Side-chain edits in a minibinder against a Burkholderia response regulator

A lysine set among tyrosines is the most distinctive residue of this site, a charged point on a largely aromatic and aliphatic surface. The target is a Burkholderia response regulator, possibly a single domain of it, and the binder is a helical minibinder of 87 residues. Every structure and binding effect described here is computed, not measured.

Target sequence: MATVKLPKTYLADTFLIVDDEPEHIDWLYNFILAKSIKIDIAHNVEEAINLAGESQYRAYIIDLNIPMGNWASNLFGVNDVYEKYKGFYVLKYIRSQGNLGKNVSAYSSHYNQQIIAETKQLYCGYSSKDKVQEFKREILNIISTPIGPHEILKSTMG

Starting design: MSISEEVDEIEKELDEVNKQYQEAKAKGDKKKMRKLRKKAERVFKKYNKTVRKAKRDKDLKATKRLAIIMFKFIFLVADMRIDEMLQ

Computed backbone of the complex, before any changes:
């Protein structure tokens, strides 16, 4: 079967970060910018899905605690973990687009079995907001991993 | 066919594809899973045409329904792509 996805613009030098309070993670921005990597920011699920639908980013760093955006009144929760941690909608979307690499990571100030189980099911990384050095190591691991349309998970294979 | 009728048909087709996909996955029927992926793609093309029609006509009721259906697509297609990765 031929590839059915329309080509997206590949932003090989840009991370997509999704966080509704980006002023609280200035250290993350400074750390990434110091590596000569650009950042696009989305503040909610709607913005994130719109940006991720238009471009393929080098990596995706997603806060689990974000609002739906203008979709809040039009959508219903799929299950309890998605209702509590709406960033999982963005992670699910990224996987649905064929982005199956190791360049997708979630972060939260919360740690519990629901988060662990869902991140594992989606094959996403996870970092705690409170453990900055571990979060930095995750970012460095992502930067050091070769990432392209065909990396690891054959995301374009039809 | 009205936009509302198109949305009804798309949702019915998507729910049927999802049901059959989960059944095929439970049986390990990879041939059926691949067939259903192609069918999901055809339904998605219909979905996109209907979205453009709803936007053009400024049909807010249809647009709200289509946003919910978008997440049904997202969940089904994510399952399909992850399952394919694990093959």
């Amino acid at each position: 079967m031929a590839t059915v996805k329309l080509p997206k613009t590949y932003l090989a030098d840009t991370f997509l970060i999704v966080d509704d309070e980006p002023e609280h993670i200035d250290w993350l921005y400074n750390f990434i910018l110091a590596k000569s990597i650009k950042i696009d920011i989305a503040h909610n699920v709607e913005e994130a899905i719109n940006l991720a639908g238009e471009s393929q980013y080098r990596a995706y760093i997603i806060d689990l605690n974000i609002p739906m955006g203008n979709w809040a009144s039009n959508l219903f929760g799929v299950n309890d973990v998605y209702e509590k941690y709406k960033g999982f909608y963005v992670l699910k979307y990224i996987r649905s687009q064929g982005n199956l690499g190791k360049n997708v990571s979630a972060y939260s100030s919360h740690y519990n079995q629901q988060i662990i189980a869902e991140t594992k099911q989606l094959y996403c990384g996870y970092s705690s907001k409170d453990k900055v050095q571990e979060f930095k190591r995750e970012i460095l691991n992502i930067i050091s991993t070769p990432i392209g349309p065909h990396e690891i998970l054959k995301s374009t294979m039809g | 066919m009205s936009i509302s009728e198109e949305v009804d048909e798309i949702e019915k087709e998507l729910d049927e594809v999802n049901k059959q996909y989960q059944e095929a996955k439970a049986k390990g029927d990879k041939k059926k899973m691949r067939k259903l992926r192609k069918k999901a793609e055809r339904v998605f093309k219909k979905y996109n045409k209907t979205v453009r029609k709803a936007k053009r006509d400024k049909d807010l009721k249809a647009t709200k329904r289509l946003a919910i259906i978008m997440f049904k697509f997202i969940f089904l297609v994510a399952d399909m792509r992850i399952d394919e990765m694990l093959q």

The binder docks through its third helix. Its Phe71 and Phe75 meet an aromatic patch around target Tyr89, its Asp79 forms a salt bridge with the lysine, Lys92, and its final turns reach target Tyr123. Each design edits the incumbent, the best design so far.

K64R+F75S changes binder Lys64, which has no steady contact, and Phe75, which rests against target Val78, Tyr82, Tyr89 and Lys92. According to the prediction, this variant binds worse than the starting design. The serine hydrogen-bonds to target Lys92, which loses its salt bridge, and the arginine reaches target Asn74. These contacts probably cannot repay the lost aromatic packing.

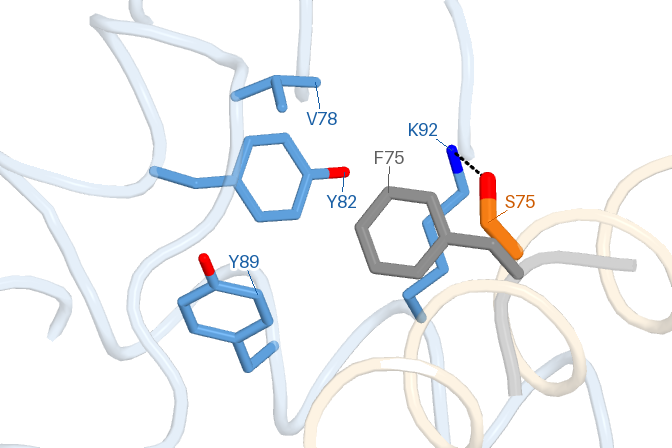
F75S beside target Val78, Tyr82, Tyr89 and Lys92, with the old side chain gray, the new one orange and target residues blue. In every panel, a dashed line is a polar contact in that particular model; the text follows the consensus of the predictions, so the two can differ.

I74V+A78D+D79P alters three binder residues around target Lys92, with Ile74 also touching target Tyr93, and Ala78 target Arg95 and Ser96. The edits yield a far looser predicted binder, with no reliable pose. Proline may distort the helix, and aspartate may fit poorly in the alanine's space.

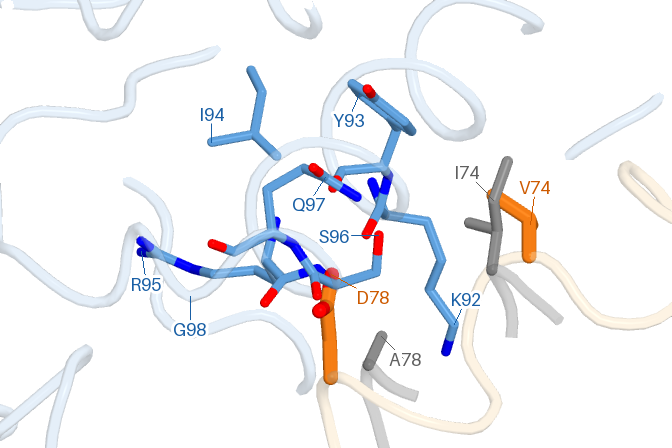
A78D and I74V laid onto the earlier design's pose, beside target Lys92 through Gly98.

E41V+I74P replaces binder Glu41, which grazes target Met1 from the second helix, and Ile74, which lies against target Lys92 and Tyr93. Predicted affinity falls sharply, and the binder cannot be placed with confidence. A proline within the main binding helix is the likelier cause.

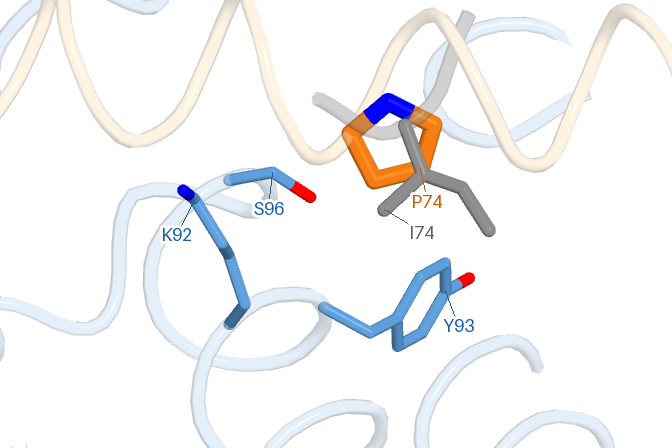
I74P beside target Lys92, Tyr93 and Ser96.

E41M+I68K changes the same glutamate along with binder Ile68, which touches target Leu75. The variant is predicted to bind better and becomes the incumbent. The methionine meets target Met157 and the lysine target Asn74. Binder Phe44 and Val77 also gain contact with target Val4, and binder Met70 with target Ala2, so a broader interface may explain the gain.

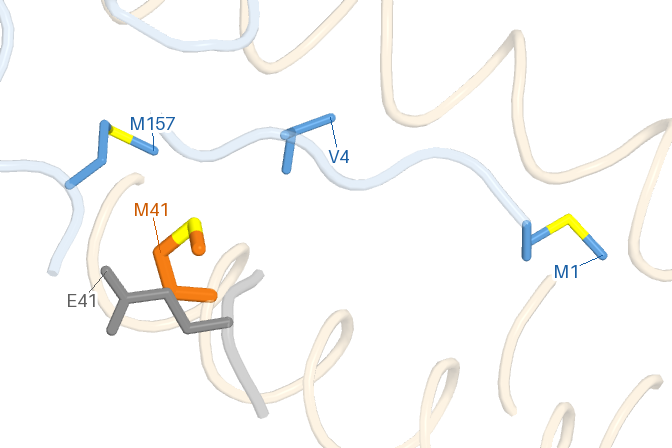
E41M beside target Met1, Val4 and Met157.

A67L+M70F+V77R edits binder Ala67, which has no steady partner, Met70, which touches target Ala2 and Trp71, and Val77, which touches target Val4 and Ser96. This yields a tighter modelled binder, and all three edits are carried forward. The leucine reaches target Trp71 and Phe76, the phenylalanine meets target Ala2 and Tyr93, and the arginine keeps the valine's partners. Added nonpolar packing on aromatic rings plausibly helps, though no edit is isolated.

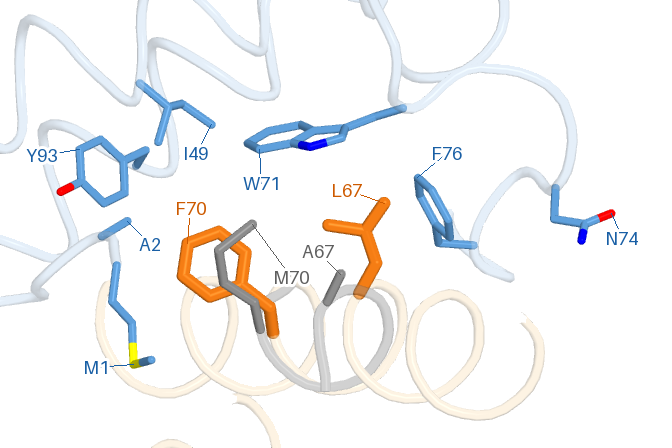
M70F and A67L beside target Ala2, Trp71, Phe76 and Tyr93.

F75Q+I82V takes binder Phe75 out of its tyrosine-lined pocket and shortens Ile82, which contacts target Leu122 and Tyr123. Computed affinity drops steeply, and no dependable pose emerges. Losing hydrophobic surface at two points along the helix probably accounts for this.

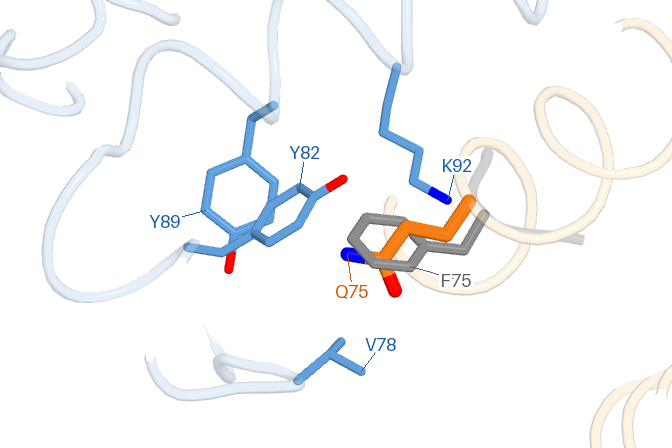
F75Q beside target Val78, Tyr82, Tyr89 and Lys92.

T63S+R81N changes binder Thr63, which makes no steady contact, and Arg81, which hydrogen-bonds to the target backbone at Val4, Ser96 and Gln97. According to the prediction, this variant binds better, and it becomes the incumbent. The asparagine bonds to the backbone of target Arg95 and Ser96, while the serine finds no partner. A short amide may engage this backbone at less cost in flexibility than arginine, although the contacts alone do not explain the gain.

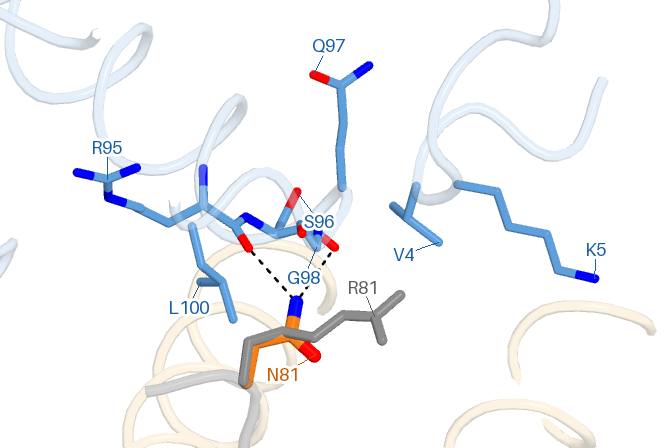
R81N beside target Val4, Arg95, Ser96 and Gln97.

F71I+A78Q replaces binder Phe71, which nestles among target Ile49, Met68, Trp71, Leu75, Phe76 and Tyr89, and Ala78, which faces target Lys92, Arg95 and Ser96. The pair yields a much looser predicted binder with an uncertain pose. Isoleucine may underfill the ring's pocket, and glutamine may crowd the target helix.

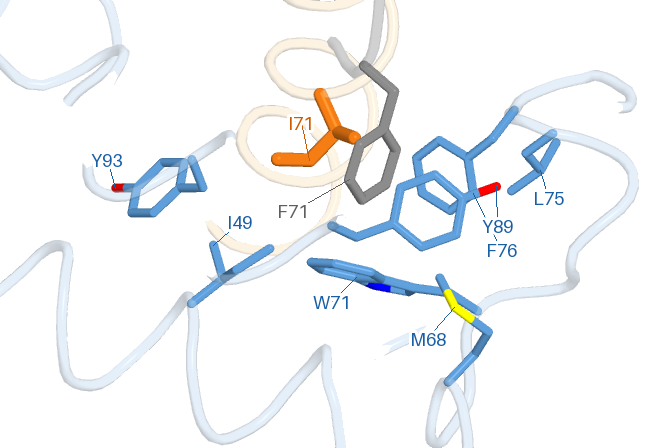
F71I beside target Ile49, Met68, Trp71, Leu75, Phe76 and Tyr89.

F75D+M85Y edits binder Phe75, now against target Phe76, Tyr82, Tyr89 and Lys92, and Met85, against target Leu100 and Tyr123. With these edits, predicted affinity falls a long way. The new aspartate pairs with target Lys92 while binder Asp79 loses that bridge, and the tyrosine touches target Leu100 and Lys154. The design apparently gives up aromatic packing merely to exchange one salt bridge for another.

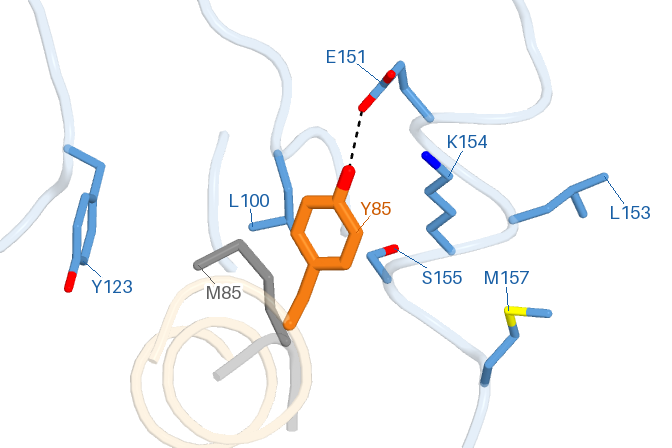
M85Y beside target Leu100, Tyr123 and Lys154.

R77N+A78N changes binder Arg77, which hydrogen-bonds to the backbone of target Val4 and Ser96, and Ala78, which sits against the target helix. The variant is predicted to bind far worse than the incumbent and has no trustworthy pose. Asparagine may be too short for the first role and too bulky for the second.

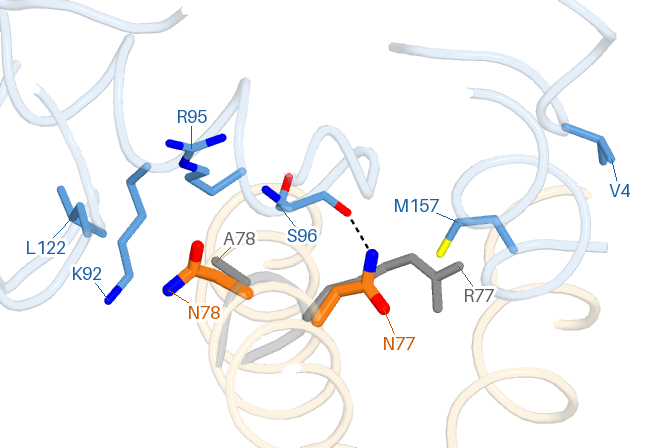
A78N and R77N beside target Val4, Lys92, Arg95 and Ser96.

I74Y+L86V enlarges binder Ile74, next to target Tyr93 and Ser96, and trims Leu86, next to target Tyr123. The result is a predicted binder about equivalent to the incumbent, which stays. The tyrosine adds contacts with target Ile49 and Lys92 and a hydrogen bond to the backbone of target Tyr89, and the valine keeps the leucine's partner. Binder Phe71 loses target Ile49, however, so gains and losses may cancel.

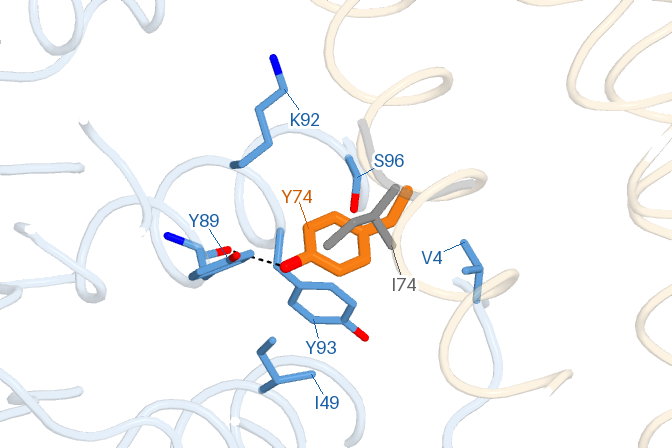
I74Y beside target Ile49, Tyr89, Lys92, Tyr93 and Ser96.

M41Q+R52A edits the binder's second helix at Met41, which now touches target Val4, and Arg52, which has no steady contact. Computed affinity stays about where it was, and the edits are not kept. Neither new residue holds a contact, while binder Phe70 gains target Met1. The methionine's own packing therefore seems to matter little here.

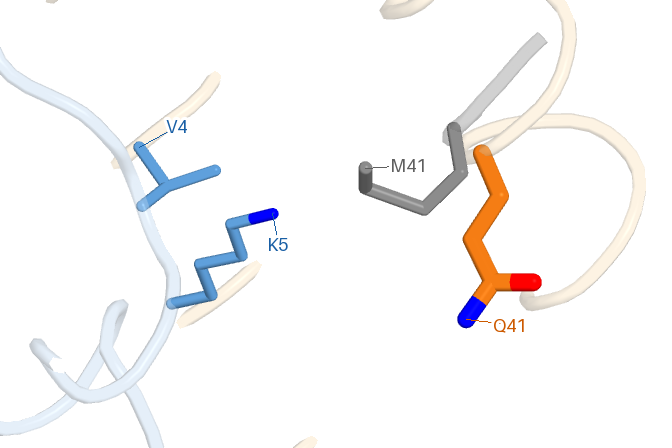
M41Q beside target Val4 and Lys5.

F75Q+M85D puts polar groups in place of binder Phe75, in the aromatic pocket, and Met85, beside target Leu100 and Tyr123. According to the prediction, this variant binds far worse than the incumbent. Its pose is unresolved, but the loss of two hydrophobic contacts is a reasonable explanation.

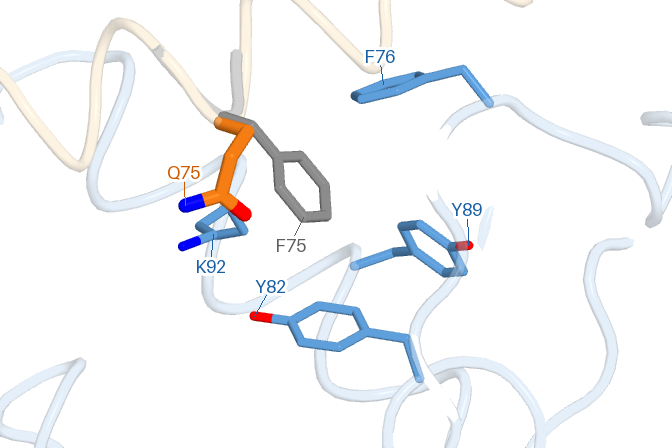
F75Q laid onto the earlier design's pose, beside target Phe76, Tyr82, Tyr89 and Lys92.

F75E+R77F replaces the same phenylalanine and binder Arg77, the partner of target Val4 and Ser96. The edits yield a modelled binder roughly equal to the incumbent and are not carried forward. The pose shifts, the glutamate only brushes the target, and binder Asp79 loses its salt bridge. Binder Phe77, Phe70 and Ile74 now gather on target Met157, and this alternative packing may offset the vacated pocket.

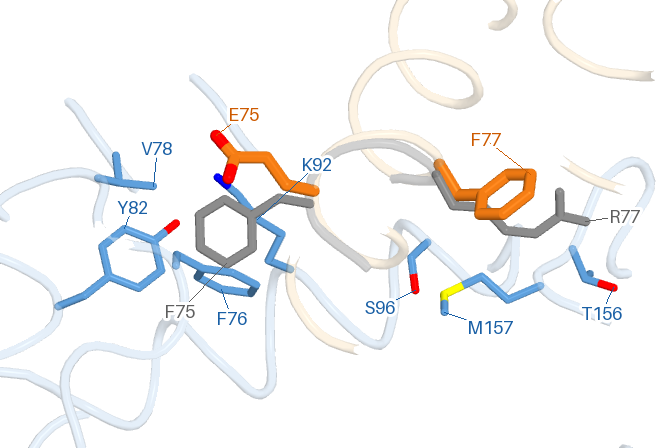
F75E and R77F beside target Phe76, Lys92, Ser96 and Met157.

L67M+N81A changes binder Leu67, against target Trp71 and Leu75, and Asn81, bonded to the backbone of target Arg95 and Ser96. Predicted affinity falls. The methionine keeps the leucine's partners, but the alanine cannot make the amide's hydrogen bonds, and the salt bridge from binder Asp79 also goes. The lost polar contacts are the likelier cause.

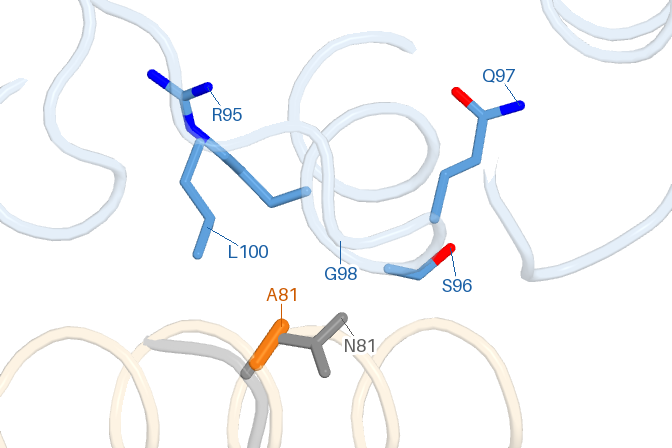
N81A beside target Arg95, Ser96, Gly98 and Leu100.

I82Q+Q87Y edits binder Ile82, which lies on target Arg95, Leu122 and Tyr123, and the terminal Gln87, which has no steady partner. The variant is predicted to bind worse than the incumbent. The new glutamine keeps target Tyr123 and bonds to the backbone of target Gln121, while the new tyrosine stays free. Binder Asp79 loses its bridge and binder Leu86 its contact, suggesting that the hydrogen bond does not repay the disturbed packing.

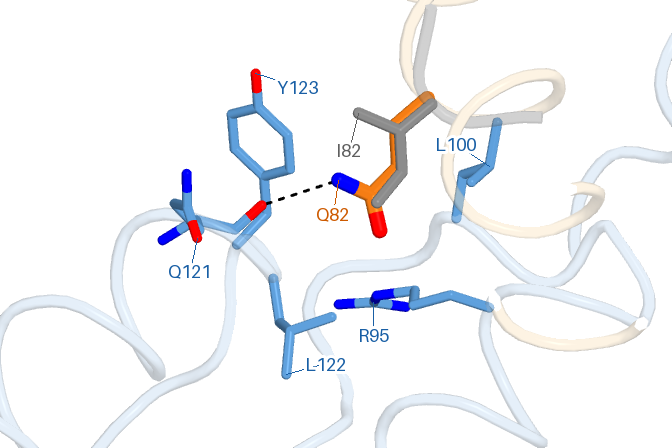
I82Q beside target Arg95, Gln121, Leu122 and Tyr123.

The best design is E41M+T63S+A67L+I68K+M70F+V77R+R81N. It is predicted to bind far better than the starting design, with a confidently modelled interface.

Final design: MSISEEVDEIEKELDEVNKQYQEAKAKGDKKKMRKLRKKAMRVFKKYNKTVRKAKRDKDLKASKRLLKIFFKFIFLRADMNIDEMLQ

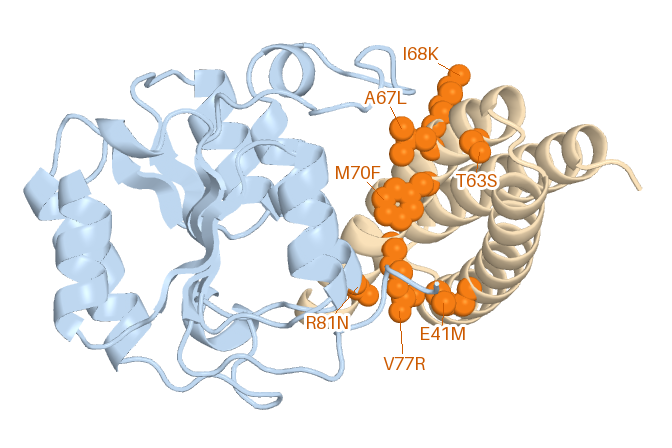
The whole final complex, with the target pale blue, the binder pale orange and side chains that differ from the start as orange spheres.

The predictions favor a continuous binder helix with large nonpolar side chains facing the target's aromatic patch. Binder Phe71 and Phe75 form the center, flanked by Leu67 on target Trp71 and by Phe70 and Ile74 on target Tyr93. Binder position 74 also accepts tyrosine. Farther along the binder, they favor a small Ala78, Asp79 paired with target Lys92, Arg77 and Asn81 hydrogen-bonded to the target backbone, and hydrophobic residues at 82, 85 and 86 around target Tyr123.

The predictions disfavor designs with proline in this helix, larger polar residues at binder position 78, a smaller side chain at 71, alanine at 81 or glutamine at 82. Polar replacements at 75 also accompany weaker predicted binding, except where a shifted pose brings new hydrophobic packing. Because every design combines edits, these preferences for single positions remain inferences.